# Mutating a minibinder against a Paenibacillus ABC transporter substrate-binding protein

The target was an ABC transporter substrate-binding protein from Paenibacillus.

Target sequence: MTKFGEMLGQEDAAKKAIDKFTATFTQAKDQLKGVEGTVAYAQVREKTMWLQGTKYAGHYYEPLGLKPPEQANGDGAELSLEGITKINPDYIFLGYFNYTDKSLPALADEWEKTDVWKSLKAVKANHVYKINGAVAFGYGPISRTYGVNAIVSALKK

Starting binder: SREDLKRELARILAEWVAAEERLLDLMKNAKDAKERERLERIFMDVDRFFYEAAKEVIERLRQ

In silico complex, binder last:
């Protein structure tokens, strides 16, 4: 009885999490109606920046009604400061992999000091958002729920 | 069998959700930033592990 109930309870919890995830995405697409322009998602590490491609982050594009920049179609790419200026997205989500330990360097922090970075459309419009990349760029329902909530919170202030 | 694979996928998903929920709770209650960063790395490793396990079962179901 107890073991059988524990098995059924665990499966119920998984179904509830999946149902919540599905509902979260449906609601988020509706809430994000009217958002125009391109959205870039980038991994931020100590010495590298990586543009997330639609192959790996597509769940944060079409299901939410959001547009990738052309350069994000496919696999993504390592970013340079020159590269991000060519992309010049309307919105930038910076997923930090050391999100909670600000004592560690992150390449985006160095880029933020440059005039090139400050000239970006998203920077001038205050559309650069820092999120927990360790969680947001995961594949599971919990990771994707976090990511969608962060996106909605940022874009629908 | 196909039913066995479906049960296996359900178990993987249940364990995946449970593990990540516990890890988020641990990160929320971490005593300092160093512990939280360590838990974030564990979260990424756990997520990759379950993703690969689920992907393998899904591939077999498509056959």
């Amino acid at each position: 009885m107890t073991k059988f109930g524990e098995m059924l309870g665990q499966e119920d919890a998984a179904k509830k999490a999946i149902d919540k995830f599905t509902a979260t995405f449906t609601q988020a697409k509706d809430q994000l109606k009217g958002v125009e322009g391109t959205v870039a998602y980038a991994q931020v590490r100590e010495k590298t920046m990586w543009l997330q491609g639609t192959k790996y982050a597509g769940h944060y594009y079409e299901p939410l009604g959001l547009k990738p920049p052309e350069q994000a179609n496919g696999d993504g790419a390592e970013l340079s400061l020159e590269g991000i200026t060519k992309i010049n997205p309307d919105y930038i989500f910076l997923g930090y992999f050391n999100y909670t330990d600000k004592s560690l360097p992150a390449l985006a922090d160095e880029w933020e000091k440059t005039d090139v970075w400050k000239s970006l459309k998203a920077v001038k419009a205050n559309h650069v958002y820092k999120i927990n990349g360790a969680v947001a760029f995961g594949y599971g329902p919990i990771s994707r729920t976090y990511g969608v909530n962060a996106i909605v919170s940022a874009l629908k202030k | 069998s196909r039913e066995d694979l479906k049960r296996e996928l359900a178990r993987i998903l249940a364990e995946w959700v449970a593990a990540e929920e516990r890890l988020l709770d641990l990160m929320k209650n971490a005593k300092d930033a160093k512990e939280r960063e360590r838990l974030e790395r564990i979260f990424m490793d756990v997520d990759r592990f379950f993703y690969e396990a689920a992907k393998e079962v899904i591939e077999r179901l498509r056959q």

All structures and effects below came from computation, and none was measured in the lab.

## Glu37Arg, Asp47Glu and Tyr51Phe

Here's what these mutations did to the binder: they lowered its predicted affinity. On helix 2, Arg37 replaced a like-charge pairing with a salt bridge to target Asp101. Glu47 kept the backbone hydrogen bonds to target Tyr139 and Gly140, and Phe51 still leaned on that tyrosine. The contacts didn't explain the loss, and the starting design remained the current lead.

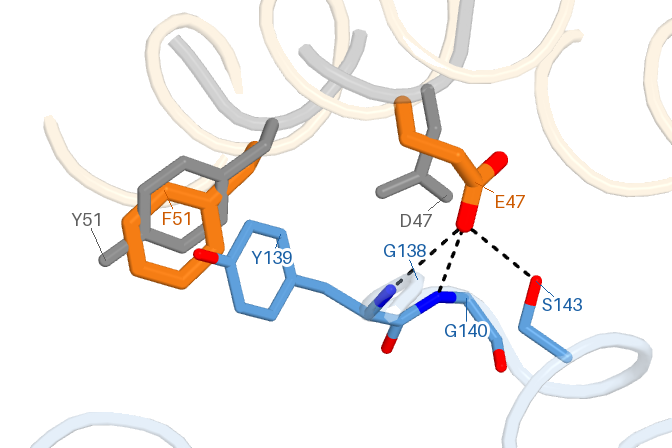
Asp47Glu and Tyr51Phe near target Gly138, Tyr139 and Gly140, with old side chains gray, new ones orange and target residues blue. Each close-up shows one of several predicted models, with close polar atoms joined by dashes; the description keeps to bonds found in a majority of the models.

## Leu13Lys, Glu21Lys and Glu37Gln

In the model, this trio appeared to leave the binder far worse at binding, with no reliable placement. On helix 1, Leu13 had grazed target Ala14 and Ile18, and Glu21 had rested against target Ile142. Lysine may have suited these nonpolar surroundings poorly, but no mutation could be blamed individually.

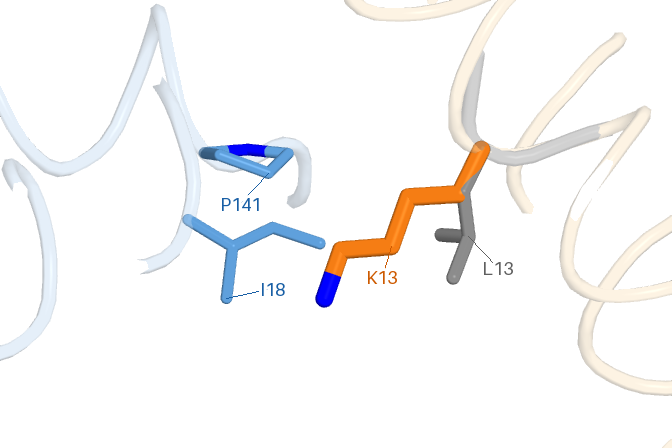
Leu13Lys laid onto the earlier pose, near target Ile18 and Pro141.

## Val17Ile, Phe43Tyr and Tyr51His

The sequence containing these mutations was predicted to bind more tightly. Ile17 kept valine's contacts with target Ala17, Pro141 and Ile142, and His51 stayed against target Tyr139. Tyr43 preserved the ring's contact with target Val135 and added a hydrogen bond to target Ser143. That bond and the fuller isoleucine were plausible contributors, though neither was tested alone. This became the current lead.

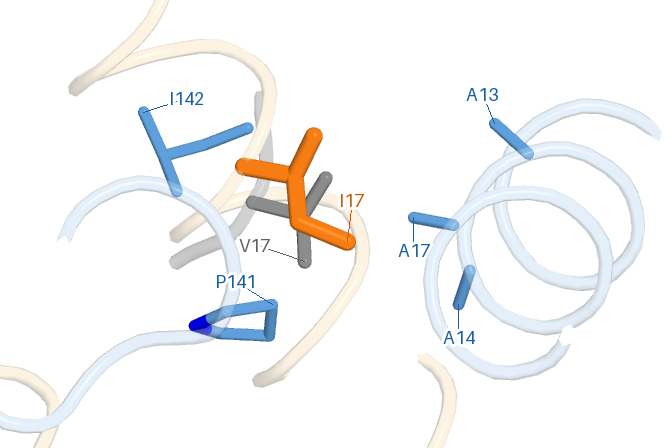
Val17Ile near target Ala17, Pro141 and Ile142.

## Glu37Gln, Tyr43Glu and Asp47Asn

Binding-wise, this variant was predicted to be severely impaired, and it could not be docked convincingly. Glu43 removed the ring that had covered target Val135. Asn47 neutralized a carboxylate that had bonded to the backbone of target Tyr139 and Gly140. Either could have mattered more than losing Glu37, which had only brushed target Leu104.

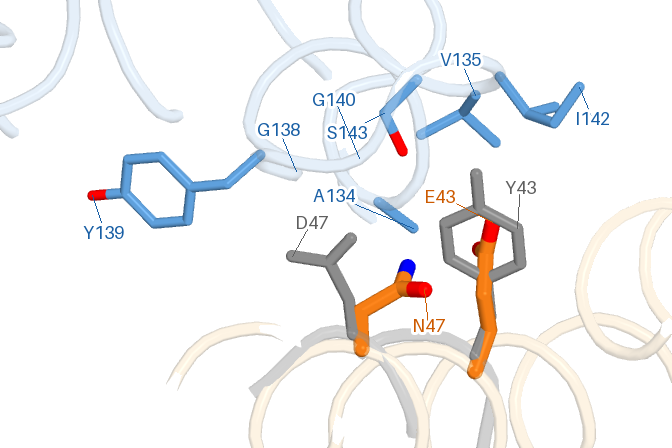
Tyr43Glu and Asp47Asn laid onto the earlier pose, near target Val135, Tyr139, Gly140 and Ser143.

## His51Arg

Quick pass on His51Arg: it seemed to hurt predicted binding badly. Both side chains lay against target Tyr139, and binder Glu20 even gained backbone hydrogen bonds to target Ile142 and Ser143. A compact ring may have fitted better than a long, charged chain, but the contacts gave no clear reason.

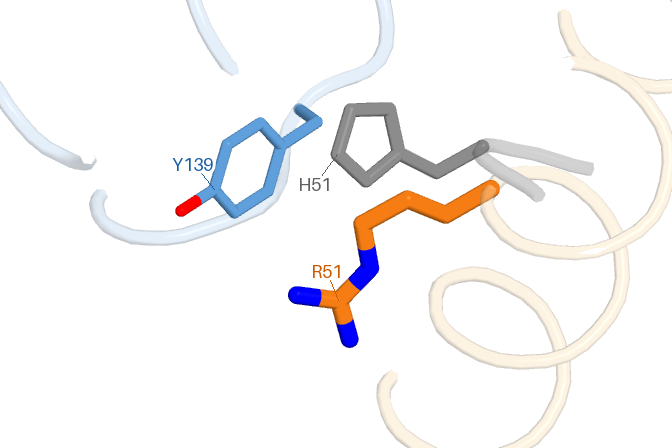
His51Arg beside target Tyr139.

## Ile17Pro

Bottom line on Ile17Pro: much poorer predicted binding, with no trustworthy complex. Isoleucine had nestled against target Ala17, Pro141 and Ile142. Proline lacks the backbone NH that a helix uses for hydrogen bonding, so it probably distorted helix 1 as well as sacrificing that packing.

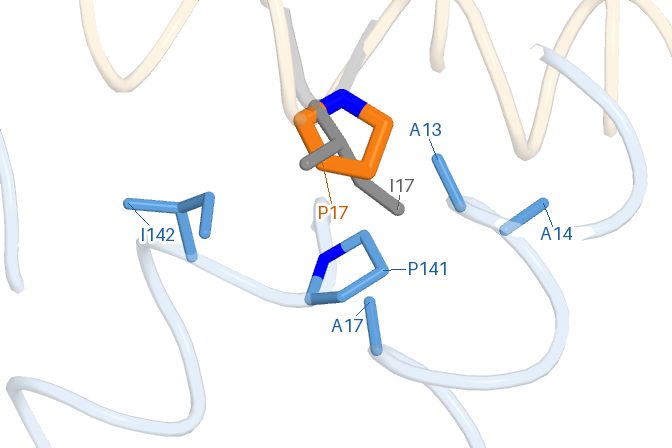
Ile17Pro laid onto the earlier pose, near target Ala17, Pro141 and Ile142.

## Arg36Tyr

Here's what Arg36Tyr did: it kept predicted affinity about the same. Arginine had touched and hydrogen-bonded to target Thr100, while tyrosine kept the touch and bonded to target Asn132 instead. It looked like an even trade and was not carried forward.

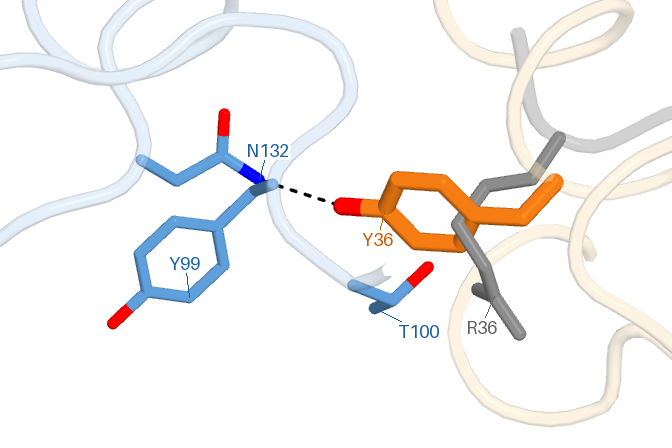
Arg36Tyr near target Tyr99, Thr100 and Asn132.

## Leu13Phe, Met44Asn and Asp47Asn

In the model, these mutations left the binder far worse at binding, without a dependable bound structure. Met44 had sat against target Phe97 and Ala134, a greasy patch for which asparagine was probably too short and polar. Losing the charge on binder Asp47 or adding bulk at position 13 could also have contributed.

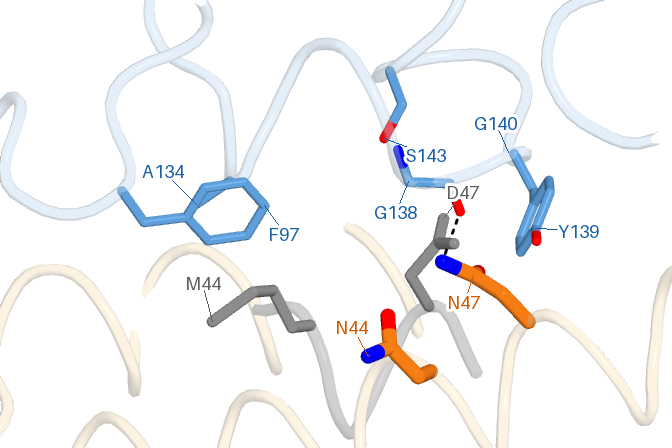
Asp47Asn and Met44Asn near target Phe97, Ala134, Tyr139 and Gly140.

## Ile17Thr

The sequence containing Ile17Thr was predicted to bind much more loosely. Threonine still reached target Ile142 but lost target Ala17 and Pro141. This suggested that the site needed nonpolar bulk, which a short side chain bearing a hydroxyl could not supply.

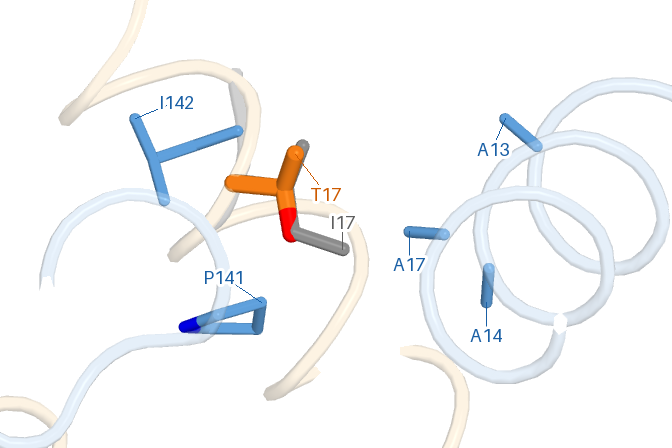
Ile17Thr near target Ala17, Pro141 and Ile142.

## Glu21Leu

Binding-wise, Glu21Leu was essentially unchanged in the prediction and was not kept. Leucine met target Ile142 just as glutamate had, while binder Leu24 lost its own contact there. The extra hydrophobicity may simply have redistributed the packing.

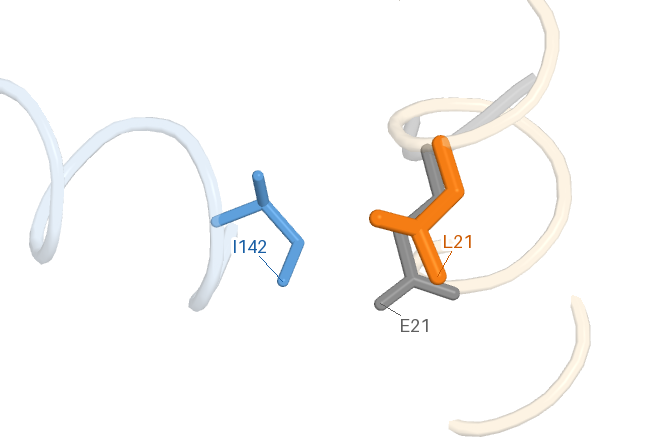
Glu21Leu beside target Ile142.

## Glu40Ile

Quick pass on Glu40Ile: it seemed to do major harm to modelled binding. Glutamate had lain against target Ala134, whereas isoleucine contacted target Thr100. Glu40 had also hydrogen-bonded to target Asn132 in the starting design, so this spot may have preferred a flexible, polar side chain.

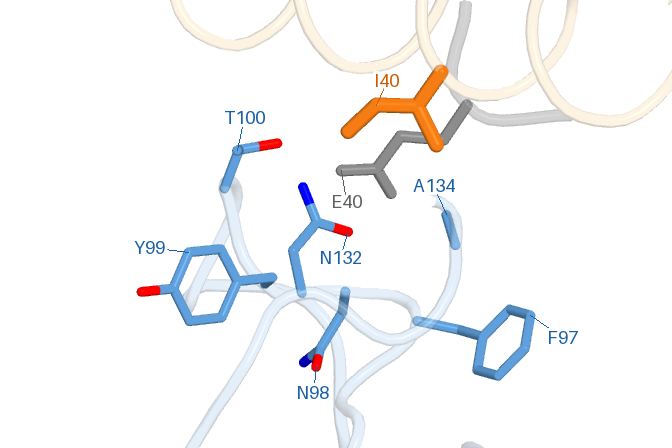
Glu40Ile near target Thr100, Asn132 and Ala134.

## Tyr43Asp

Bottom line on Tyr43Asp: far poorer computed binding, and no credible docking. Tyrosine had bridged target Val135 and Ser143. Aspartate was probably too short to do that, and would have brought a charge next to valine. The result echoed the earlier variant containing Tyr43Glu.

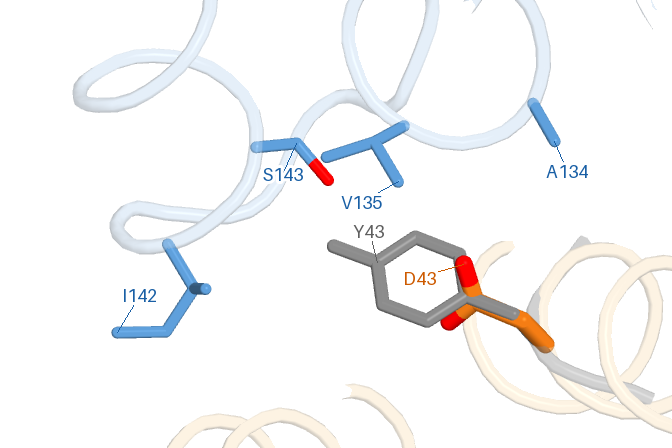
Tyr43Asp laid onto the earlier pose, near target Val135 and Ser143.

## Glu20Thr

Here's what Glu20Thr did: it raised predicted affinity. Threonine stayed against target Ile142 but gave up glutamate's hydrogen bond to target Ser143, and binder Trp16 gained contact with target Pro141. A smaller, uncharged residue may have let helix 1 settle onto this nonpolar patch while avoiding the cost of stripping water from a carboxylate. This became the current lead.

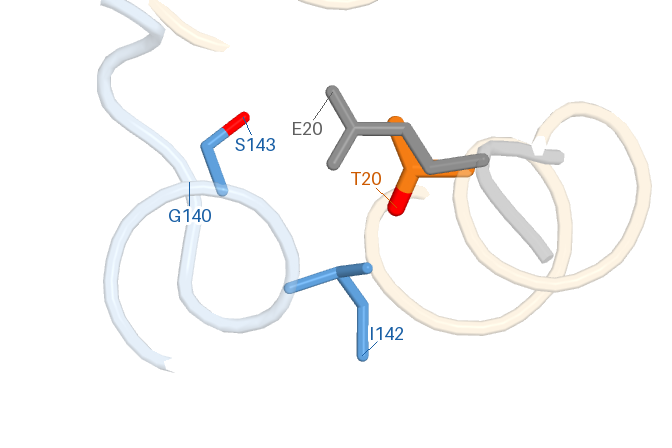
Glu20Thr near target Gly140, Ile142 and Ser143.

## Lys28Gln

In the model, Lys28Gln appeared to leave the binder no better or worse at binding. Neither residue at this helix 1 position made lasting contact with the target, and lysine stayed.

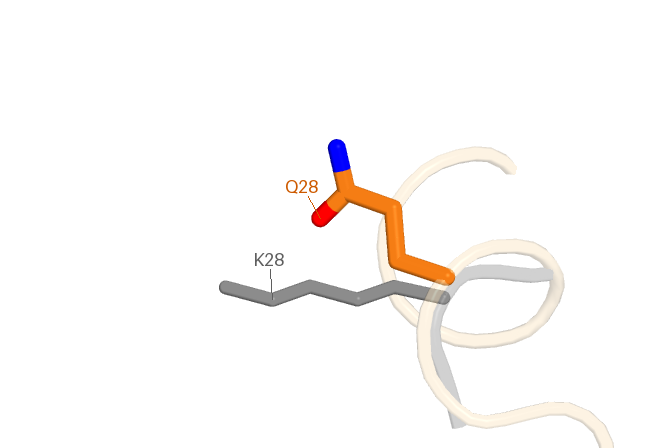
Lys28Gln with the old binder laid onto the new pose and no target residue close enough to draw.

## Glu37Lys

The sequence containing Glu37Lys was predicted to bind about as tightly as the current lead. Glutamate had touched target Asn98 and sat near the negative charge of target Asp101, while lysine contacted target Leu104 instead. Removing the apparent repulsion brought no net benefit, so the mutation was dropped.

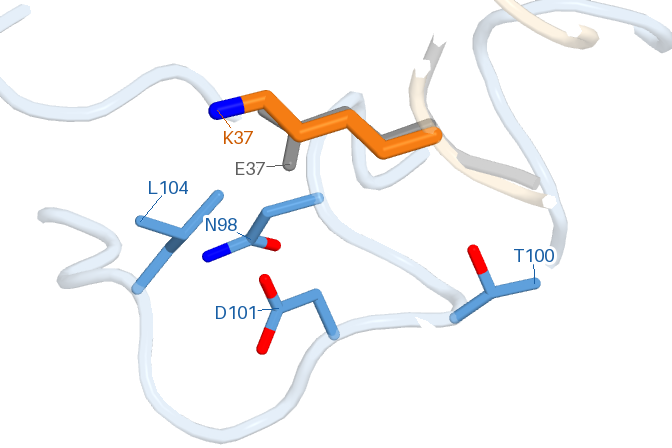
Glu37Lys near target Asn98, Asp101 and Leu104.

## Arg7Lys, Arg11Tyr and Glu15Asp

Binding-wise, this helix 1 variant was predicted to be impaired. Tyr11 reached target Met7 and Gln10, where arginine had made no consistent contact, and Lys7 and Asp15 only skimmed the target. Farther away, binder Ala33 lost contact with target Asp101. The binder may have shifted, but the cause remained unclear.

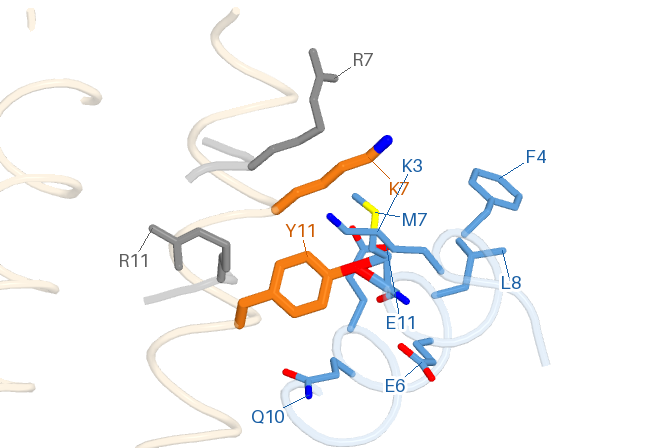
Arg11Tyr and Arg7Lys near target Met7, Gln10 and Glu11.

## Ala14Val

Quick pass on Ala14Val: it seemed to help predicted binding. The binder's alanine had reached only target Gln10, while valine also met target Ala13 and Ala14. Its extra methyl groups probably filled space above those small residues on the target helix. This became the current lead.

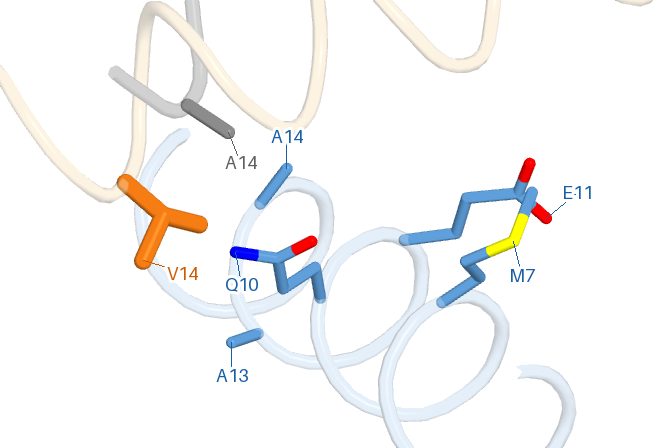
Ala14Val near target Gln10, Ala13 and Ala14.

## Leu13Glu

Bottom line on Leu13Glu: poorer predicted binding. In the current lead, leucine fitted against target Ala14, Ile18 and Pro141, but glutamate only grazed the first two. A carboxylate likely suited this hydrophobic patch poorly, and a new contact between binder Ile17 and target Phe21 did not make up for it.

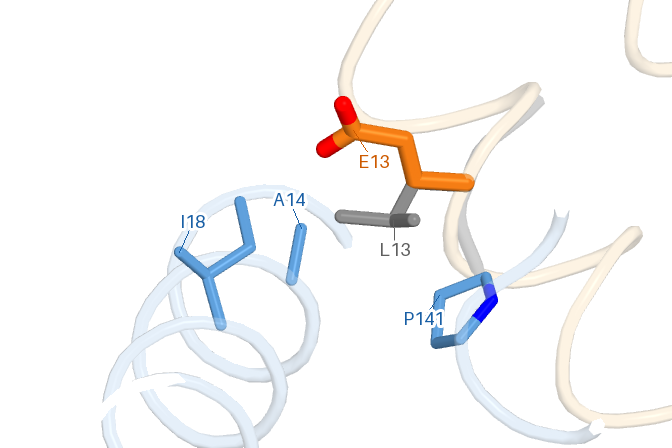
Leu13Glu near target Ala14, Ile18 and Pro141.

## Glu3Arg, Arg36Asn and Val57Thr

Here's what this set did: it left predicted affinity roughly unchanged. Binder positions 3 and 57 had no stable target contact before or after. Asn36 loosened the contact with target Thr100, perhaps offset by new hydrogen bonds from binder Glu40 to the backbone of target Asn98 and Tyr99. The set was not kept.

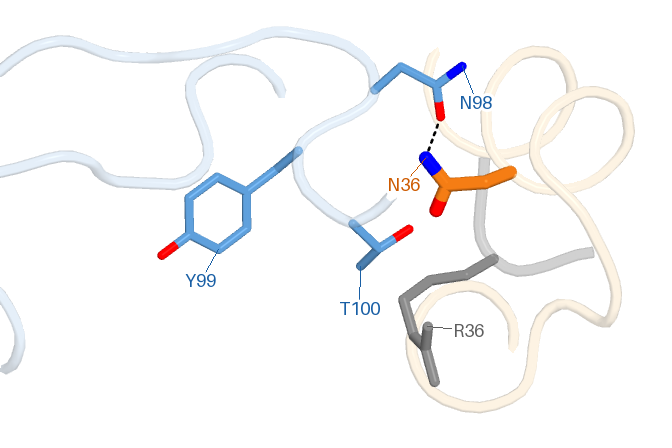
Arg36Asn near target Asn98, Tyr99 and Thr100.

## The resulting design

The best design carried Ala14Val, Val17Ile, Glu20Thr, Phe43Tyr and Tyr51His. It was predicted to bind far better than the start, with a confidently modelled interface.

Final sequence: SREDLKRELARILVEWIAATERLLDLMKNAKDAKERERLERIYMDVDRFFHEAAKEVIERLRQ

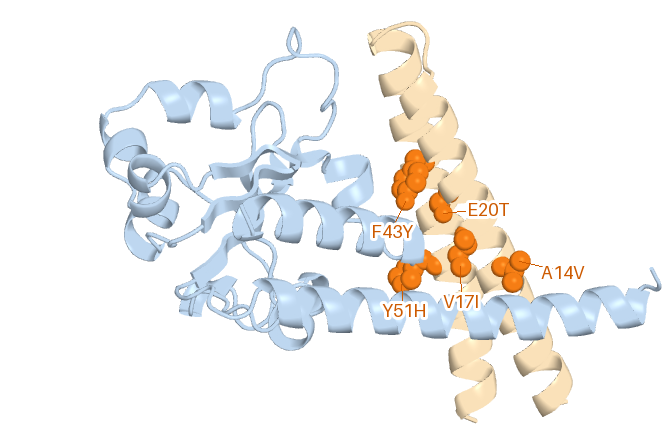
The final complex, with the target pale blue, the binder pale orange and side chains that differ from the start as orange spheres.

## What this target wants from a binder

On helix 1, the predictions favored nonpolar packing. Leu13, Val14, Trp16 and Ile17 together covered the target helix from Gln10 to Ile18 and the target stretch from Tyr139 to Ile142. Beside them, small, neutral Thr20 was preferred to glutamate, even at the cost of a hydrogen bond.

On helix 2, the favored design placed Tyr43 across target Val135 and Ser143, polar Glu40 by target Asn132, and the His51 ring against target Tyr139. It also retained hydrophobic Met44 on target Phe97 and Ala134, and Asp47 bonded to the backbone of target Tyr139 and Gly140, though these two were only mutated alongside others.

The predictions argued against charge at binder position 13, proline or threonine at 17, isoleucine at 40, an acidic residue at 43 and arginine at 51. The single mutations tried at 21, 28, 36 and 37 made little difference to expected binding.